The target is an SRPBCC family protein from Alphaproteobacteria.

Target sequence: MMVSITKKVAVSDGWAAWQAAYDFGNAHHAFAGVLADCTLEDDVRMVTFTNGMVVKERLIGIDEGRRRIAYAVIDGPFAHHNASFQIRDNGVGGGVMIWTCDILPDEASAMVEPLMQAGIEAFARNLEAVT

Starting antibody Fv, each chain numbered sequentially: VH: EVQLQQPGPVLVKPGPSVKISCKASGFSSSSFYWHWVKQSHGKSLEWIGLVDIRNGKTYYNQQFKGKATLTVDTSSSTAYMDLNSLTSEDSAVYYCTRDLGFLMGEFVWGTGTTVTVSS VL: QIVLTQSPALMAASPGEKVTITCSVSSSSSLIIIHWYQQKSETSPKPWIYGVAMLTSGVPVRFSGSGSGTSYSLTISSMEAEDAATYYCQQSYDFQYTFGGGTKLEIK

Predicted complex (target, then binder):
């Protein structure tokens, strides 16, 4: 059975948020406190979490018009994983960062959901620190 | 099939050191962390430390810093733990353990090495 | 510095009984992920449940993991004789791995 997880956070600068998400190979800056390192080879980034986890993520695509980036965890215990970040403009310079993840099996949500919550909080916090 | 093979029981006297090996086979190139764990008789598991085999960096439980030294020989797929200044408190079963290539907590454990320090 | 406290330390259950073993965490960080190991006497620990709720391959479906925040559980829906073992929880926040004190489960 599949589960879908969505996390949202308000951001005061939608352009800066998109630039941070767009910089696929430097996720450890945008997610400092949750990610300790990020390296990129071709279309696969390897991220190291501060809890020691190492995860490989393939870039699936970028829709610049919608400010959406899609990626997938590879070589993990998931039967299926896809995810996206999207920045929705609020019309006055800020926006909402929307992070969606679809996974199998649904038991993986017990681990993935708290990690996404920590990630979206770190993203917002780190963004405010540079803007 | 993934395996971590360790030597059998070791009987040593207080004072000197002992070096315990852990030979790995079958692990993917995405398995990066090599851990060691102590289990004293009648007690819980205690994490000693790890080596990140990508860069040789080590992390230690503070309680074992200075007591244990962890190394890896990547060419032979073998990890080593050196325990120095042995006392009776070092008597325990020692395990090496590694992840299966996705570091979400699914670890394979070695066969265990019983160290007995007897005066 | 994360302390895992398991309860009970020792219990017995009859065949068919539901068993629940708990693991309390001293801090509620979203980066803390609880895993479970099974250890039978004279053998190495085996991975049992990882990522809070995912069963290791070969683990019977009568086992389940659950929890969030500071409270996590391993549950056996119907006890079997082969389930008698010691169960440990474990976490790895900030490259510092810690284990719970263990729960010894005996068959009645």
């Amino acid at each position: 059975m599949m589960v879908s997880i969505t996390k949202k956070v308000a951001v005061s600068d939608g352009w800066a948020a998109w630039q941070a998400a767009y910089d696929f190979g430097n996720a450890h800056h945008a997610f400092a406190g949750v990610l300790a390192d990020c390296t990129l080879e071709d279309d696969v980034r390897m991220v190291t979490f501060t809890n020691g986890m190492v995860v490989k993520e393939r870039l699936i695509g970028i829709d610049e018009g919608r400010r959406r980036i899609a990626y997938a965890v590879i070589d993990g215990p998931f039967a299926h994983h896809n995810a996206s970040f999207q920045i929705r403009d609020n019309g006055v310079g800020g926006g909402v960062m929307i992070w969606t993840c679809d996974i199998l099996p649904d038991e993986a949500s017990a681990m993935v959901e708290p990690l996404m919550q920590a990630g979206i909080e770190a993203f917002a916090r780190n963004l405010e620190a540079v803007t | 099939e993934v395996q971590l093979q360790q030597p059998g029981p070791v009987l040593v006297k207080p004072g000197p050191s002992v070096k315990i090996s852990c030979k790995a086979s079958g692990f993917s190139s995405s398995s990066f962390y090599w851990h060691w764990v102590k289990q004293s008789h009648g007690k819980s598991l205690e994490w000693i430390g790890l080596v990140d085999i990508r860069n040789g960096k080590t992390y230690y439980n503070q309680q074992f810093k200075g007591k244990a030294t962890l190394t890896v020989d990547t060419s032979s797929s073998t990890a080593y733990m050196d325990l120095n200044s042995l006392t009776s408190e070092d008597s325990a079963v020692y395990y090496c353990t590694r992840d299966l290539g996705f570091l979400m907590g699914e670890f394979v454990w070695g066969t265990g090495t019983t160290v007995t320090v007897s005066s | 510095q994360i302390v895992l406290t398991q309860s009970p330390a020792l219990m017995a259950a009859s065949p068919g009984e539901k068993v629940t073993i708990t693991c309390s965490v001293s801090s509620s960080s979203s980066l803390i992920i609880i895993h479970w190991y099974q250890q039978k006497s004279e053998t190495s620990p085996k991975p049992w449940i990882y990522g809070v709720a995912m069963l290791t391959s070969g683990v019977p479906v009568r086992f389940s993991g659950s929890g969030s925040g500071t409270s996590y559980s391993l549950t056996i829906s119907s006890m079997e004789a082969e389930d008698a073992a010691t169960y440990y929880c474990q976490q790895s926040y900030d490259f510092q791995y810690t284990f719970g004190g263990g729960t010894k489960l005996e068959i009645k």

All structures and binding effects below are computed predictions, not measurements.

Trial 1 makes light-chain M54F, which is predicted to weaken binding. In CDR-L2, the methionine lies against E107, A108 and M111 of a target helix. Phenylalanine keeps A108 but trades the other two for P77 and P105, suggesting that a flexible chain follows this helix better than a rigid ring.

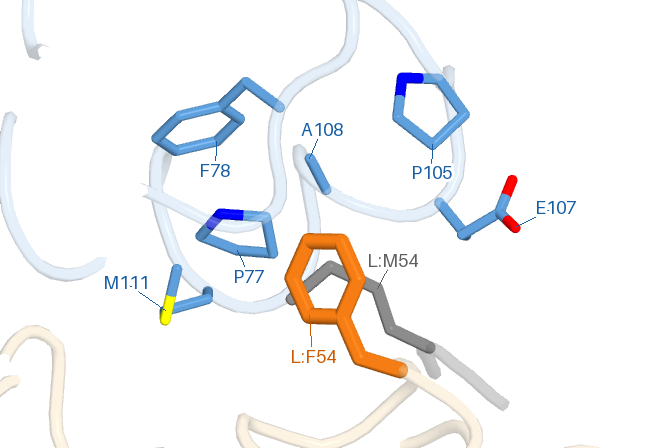
Light-chain M54F near target P77, E107, A108 and M111, with the old side chain gray, the new one orange and target residues blue. In every panel, a dashed line is a polar contact in that particular model; only those that persist from model to model count as bonds in the text.

Trial 2 combines heavy-chain M104F with light-chain A53Y, and predicted affinity is much lower. Heavy-chain F104 keeps target M53 and adds M111, while light-chain Y53 shifts from target E107 to A110. Its neighbors V52 and M54 lose helix contacts, so the added bulk may displace CDR-L2, though either mutation could be responsible.

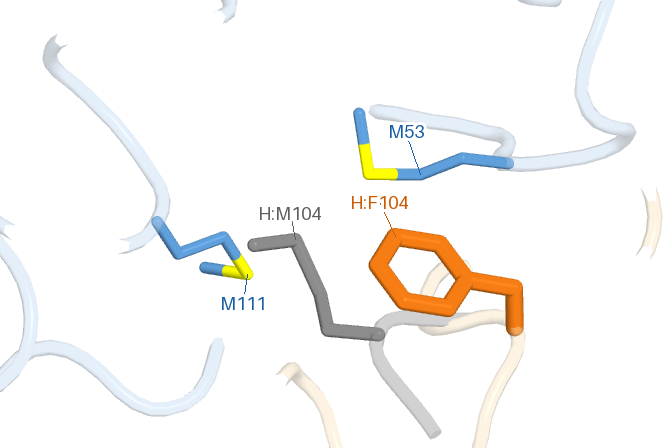
Heavy-chain M104F with target M53 and M111.

In trial 3, heavy-chain R54W is computed to be unfavorable. The CDR-H2 arginine only grazes target M46, T48 and V54, and tryptophan finds no lasting contact. So small a change in contacts hardly explains the result.

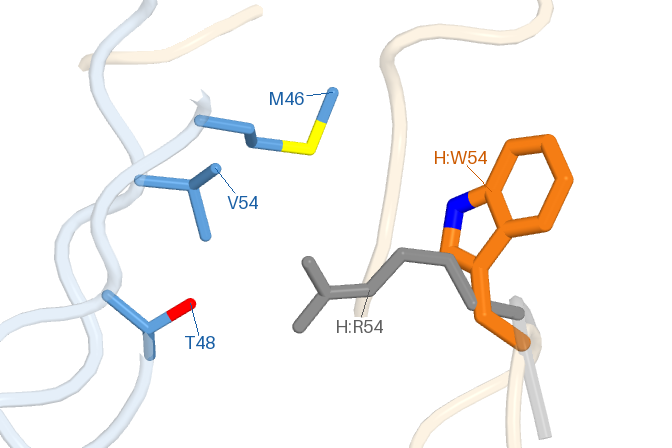
Heavy-chain R54W with target M46, T48 and V54.

With heavy-chain L100Y and light-chain S30P in trial 4, the modelled interface improves. Neither residue at heavy-chain 100 touches the target consistently. In CDR-L1, proline gives up serine's hydrogen bond to the target P114 backbone but packs against both P114 and A118, and heavy-chain F102 gains a backbone hydrogen bond with target V54. Nonpolar packing on the helix may help, but the credit cannot be divided. Both mutations enter the parent, the design that subsequent trials build on.

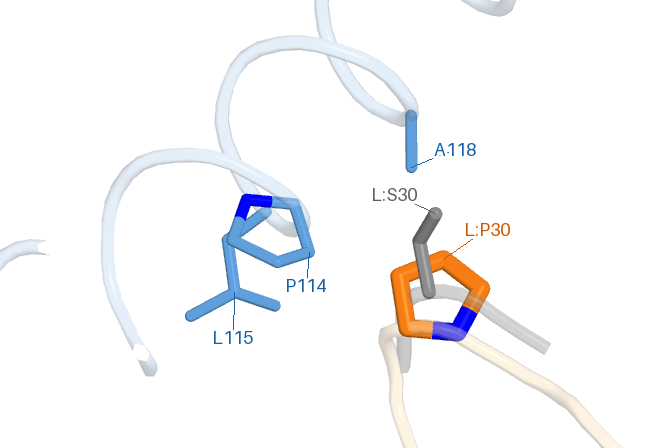
Light-chain S30P with target P114, L115 and A118.

Trial 5 introduces light-chain Y50H and S92R, giving what is expected to be a weaker binder. The framework tyrosine rests on target P77, which the smaller, more polar histidine only brushes. In CDR-L3, arginine loses serine's hydrogen bond to the target N51 backbone, and heavy-chain F102 also loses its bond with target V54. The parent stays.

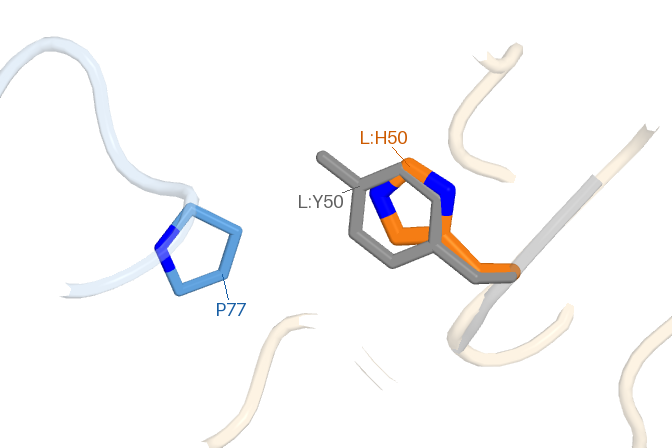
Light-chain Y50H with target P77.

Trial 6 tries heavy-chain R54W on the updated parent, and predicted affinity is again lower. Here the arginine donates a hydrogen bond to target T48, while tryptophan again has no steady partner. Together, the two trials suggest that a long, flexible polar side chain suits this spot better than a bulky ring.

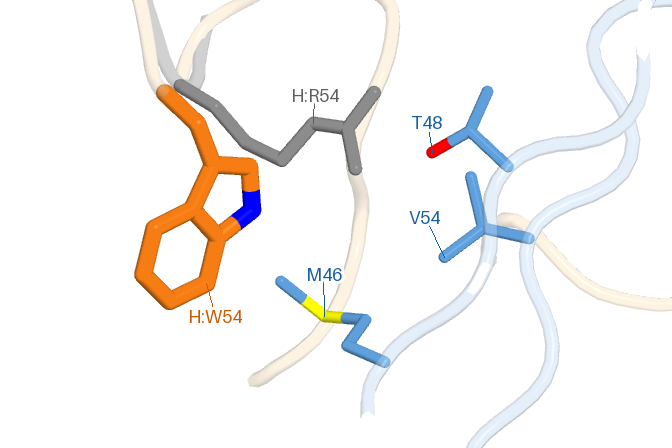
Heavy-chain R54W with target M46, T48 and V54.

Heavy-chain G101I plus light-chain F95Y, in trial 7, leaves predicted binding about the same. Isoleucine loses the glycine's backbone hydrogen bond with target V54 and makes only glancing contacts, while tyrosine covers target G52 as phenylalanine does. Light-chain S92 and D94 also lose hydrogen bonds, so the contacts do not explain the even result. Neither mutation is kept.

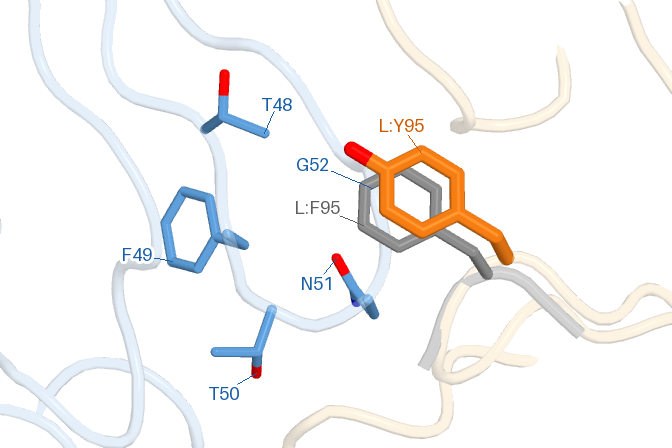
Light-chain F95Y with target residues T48 through G52.

Trial 8 pairs heavy-chain L103Y with light-chain Y50I and is computed to be neutral. In CDR-H3, leucine touches target G76 and P77, whereas tyrosine spans M53, P77, F78 and M111. Light-chain I50 retains target P77, but light-chain M54 exchanges target M111 for F78. Gains and losses may cancel, and the parent is unchanged.

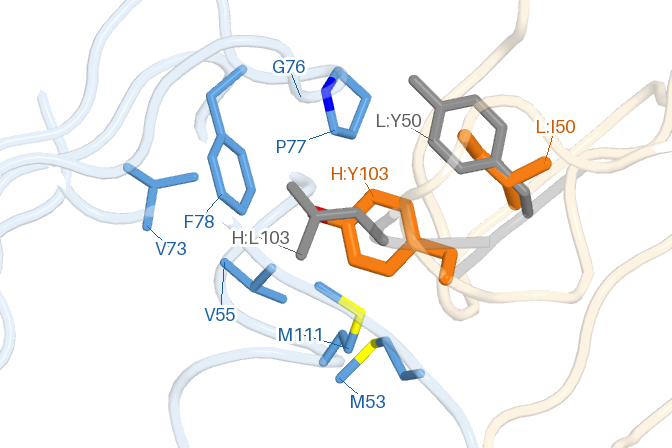
Heavy-chain L103Y and light-chain Y50I with target M53, P77, F78 and M111.

In trial 9, heavy-chain M104L and light-chain S92N make little difference to predicted affinity. Leucine preserves the hydrophobic contact with target M53 and adds G52, while asparagine loses the hydrogen bond to target N51. That bond and the one from heavy-chain F102 vanish here as in trial 5, so their loss need not be costly. The pair is set aside.

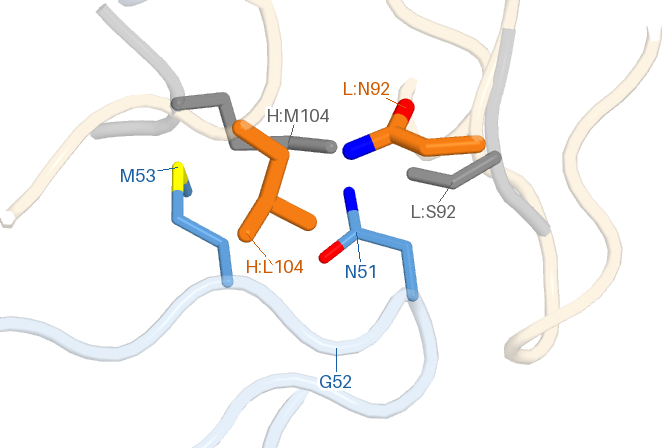
Heavy-chain M104L and light-chain S92N with target N51, G52 and M53.

Trial 10 makes light-chain P30Y, which is predicted to strengthen binding. Tyrosine keeps proline's contacts with target P114 and A118 and extends to Q117. Light-chain L31 now reaches target A118 too, and heavy-chain L103 trades target G76 for M53 and M111. The broad ring probably helps by covering more of the helix face. This design becomes the parent.

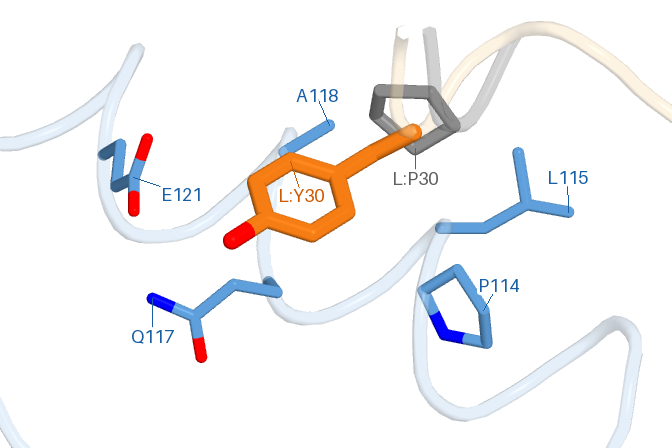
Light-chain P30Y with target P114, Q117 and A118.

The modelled interface deteriorates in trial 11, with light-chain Y93Q and Y97T. Both CDR-L3 tyrosines only skim the target's T50–G52 turn. Glutamine does likewise, and threonine loses touch. Heavy-chain R54 and light-chain S92 lose their hydrogen bonds, hinting that one or both rings help hold the binding loops in position.

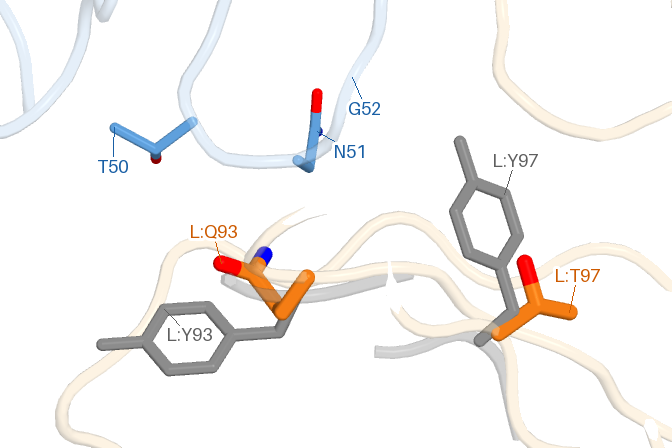
Light-chain Y93Q and Y97T with target T50, N51 and G52.

Trial 12, heavy-chain F102H with light-chain L31Y, is computed to be strongly unfavorable. Phenylalanine sits against target V54, V55, V73 and D75–P77. Histidine retains only D75, hydrogen bonding to its backbone. Light-chain Y31 keeps target V34 and A118 but loses the backbone bond to N51, and heavy-chain Y33 and R54 lose hydrogen bonds too. Putting a polar ring on a largely nonpolar patch is a plausible cause, although F102H is not tested alone.

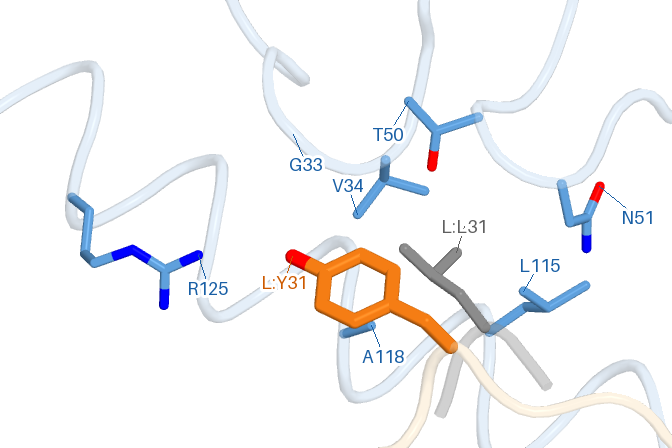
Light-chain L31Y with target V34, N51 and A118.

Light-chain Y30H and A53W, in trial 13, are predicted to weaken binding sharply. Histidine touches the same target residues as tyrosine, and tryptophan stays on target E107. However, light-chain V52 and M54 lose target A110 and E107, respectively. This echoes trial 2 and suggests that a large ring at light-chain 53 crowds the helix, though histidine may share the blame.

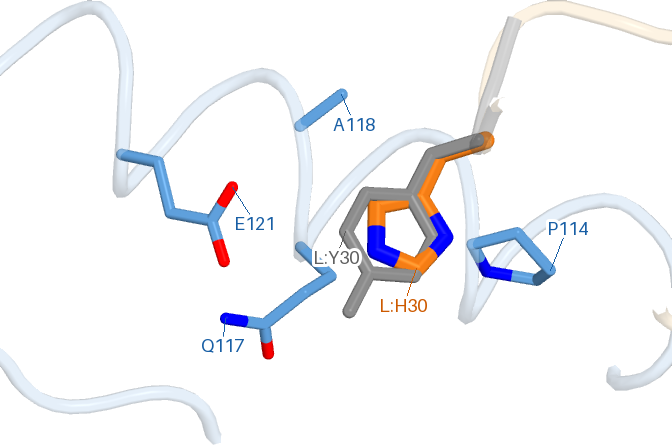
Light-chain Y30H with target P114, Q117, A118 and E121.

Trial 14 makes light-chain I33F, and the result is expected to be a weaker binder. The ring keeps isoleucine's contacts with target M111 and L115 and adds P114. Meanwhile, heavy-chain L103 and light-chain M54 both lose target M111, so phenylalanine probably gains its contact at its neighbors' expense.

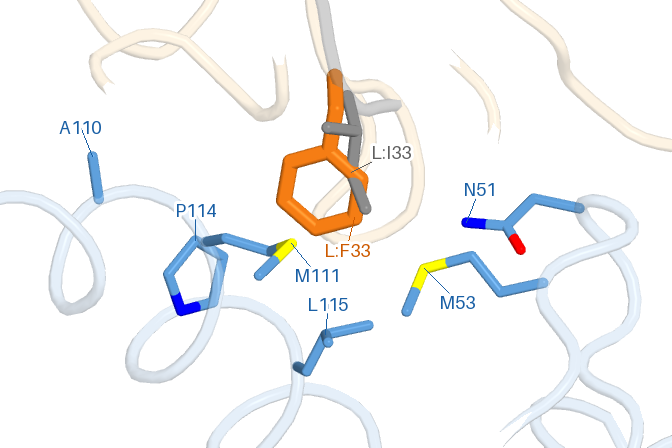
Light-chain I33F with target M111, P114 and L115.

The best design is the one from trial 10, carrying heavy-chain L100Y and light-chain S30Y. Its interface is confidently modelled, and its predicted affinity is much higher than that of the starting antibody.

Final sequence: VH: EVQLQQPGPVLVKPGPSVKISCKASGFSSSSFYWHWVKQSHGKSLEWIGLVDIRNGKTYYNQQFKGKATLTVDTSSSTAYMDLNSLTSEDSAVYYCTRDYGFLMGEFVWGTGTTVTVSS VL: QIVLTQSPALMAASPGEKVTITCSVSSSSYLIIIHWYQQKSETSPKPWIYGVAMLTSGVPVRFSGSGSGTSYSLTISSMEAEDAATYYCQQSYDFQYTFGGGTKLEIK

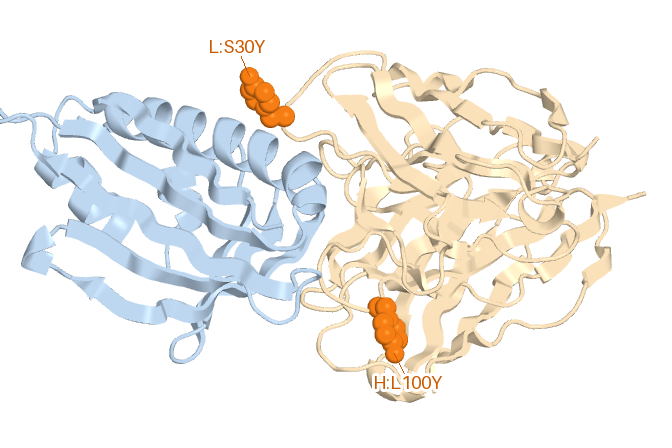
The final complex, with the target pale blue, the binder pale orange and side chains that differ from the start as orange spheres.

For this target, the predictions favor nonpolar coverage of the E107–A118 helical face. Tyrosine at light-chain 30 is the best-supported gain, lying across target P114, Q117 and A118. Around target M111 they favor aliphatic side chains, with isoleucine at light-chain 33 and methionine at 54, alongside a small residue at 53.

On the neighboring strands and loops, they favor phenylalanine at heavy-chain 102 against target V55, V73 and P77, hydrophobic residues at heavy-chain 103 and 104 and light-chain 50, and arginine at heavy-chain 54 near target T48. Heavy-chain F32 and Y33 cover target V54 but are never varied. Light-chain L31, S92, D94 and F95 hydrogen bond to the target's T50–G52 turn, with light-chain Y93 and Y97 possibly supporting them.

The predictions argue against phenylalanine at light-chain 33 or 54 and tryptophan at heavy-chain 54. Less certainly, because these come from paired mutations, they disfavor large rings at light-chain 53, histidine at heavy-chain 102 or light-chain 50, and replacing light-chain Y93 and Y97 together.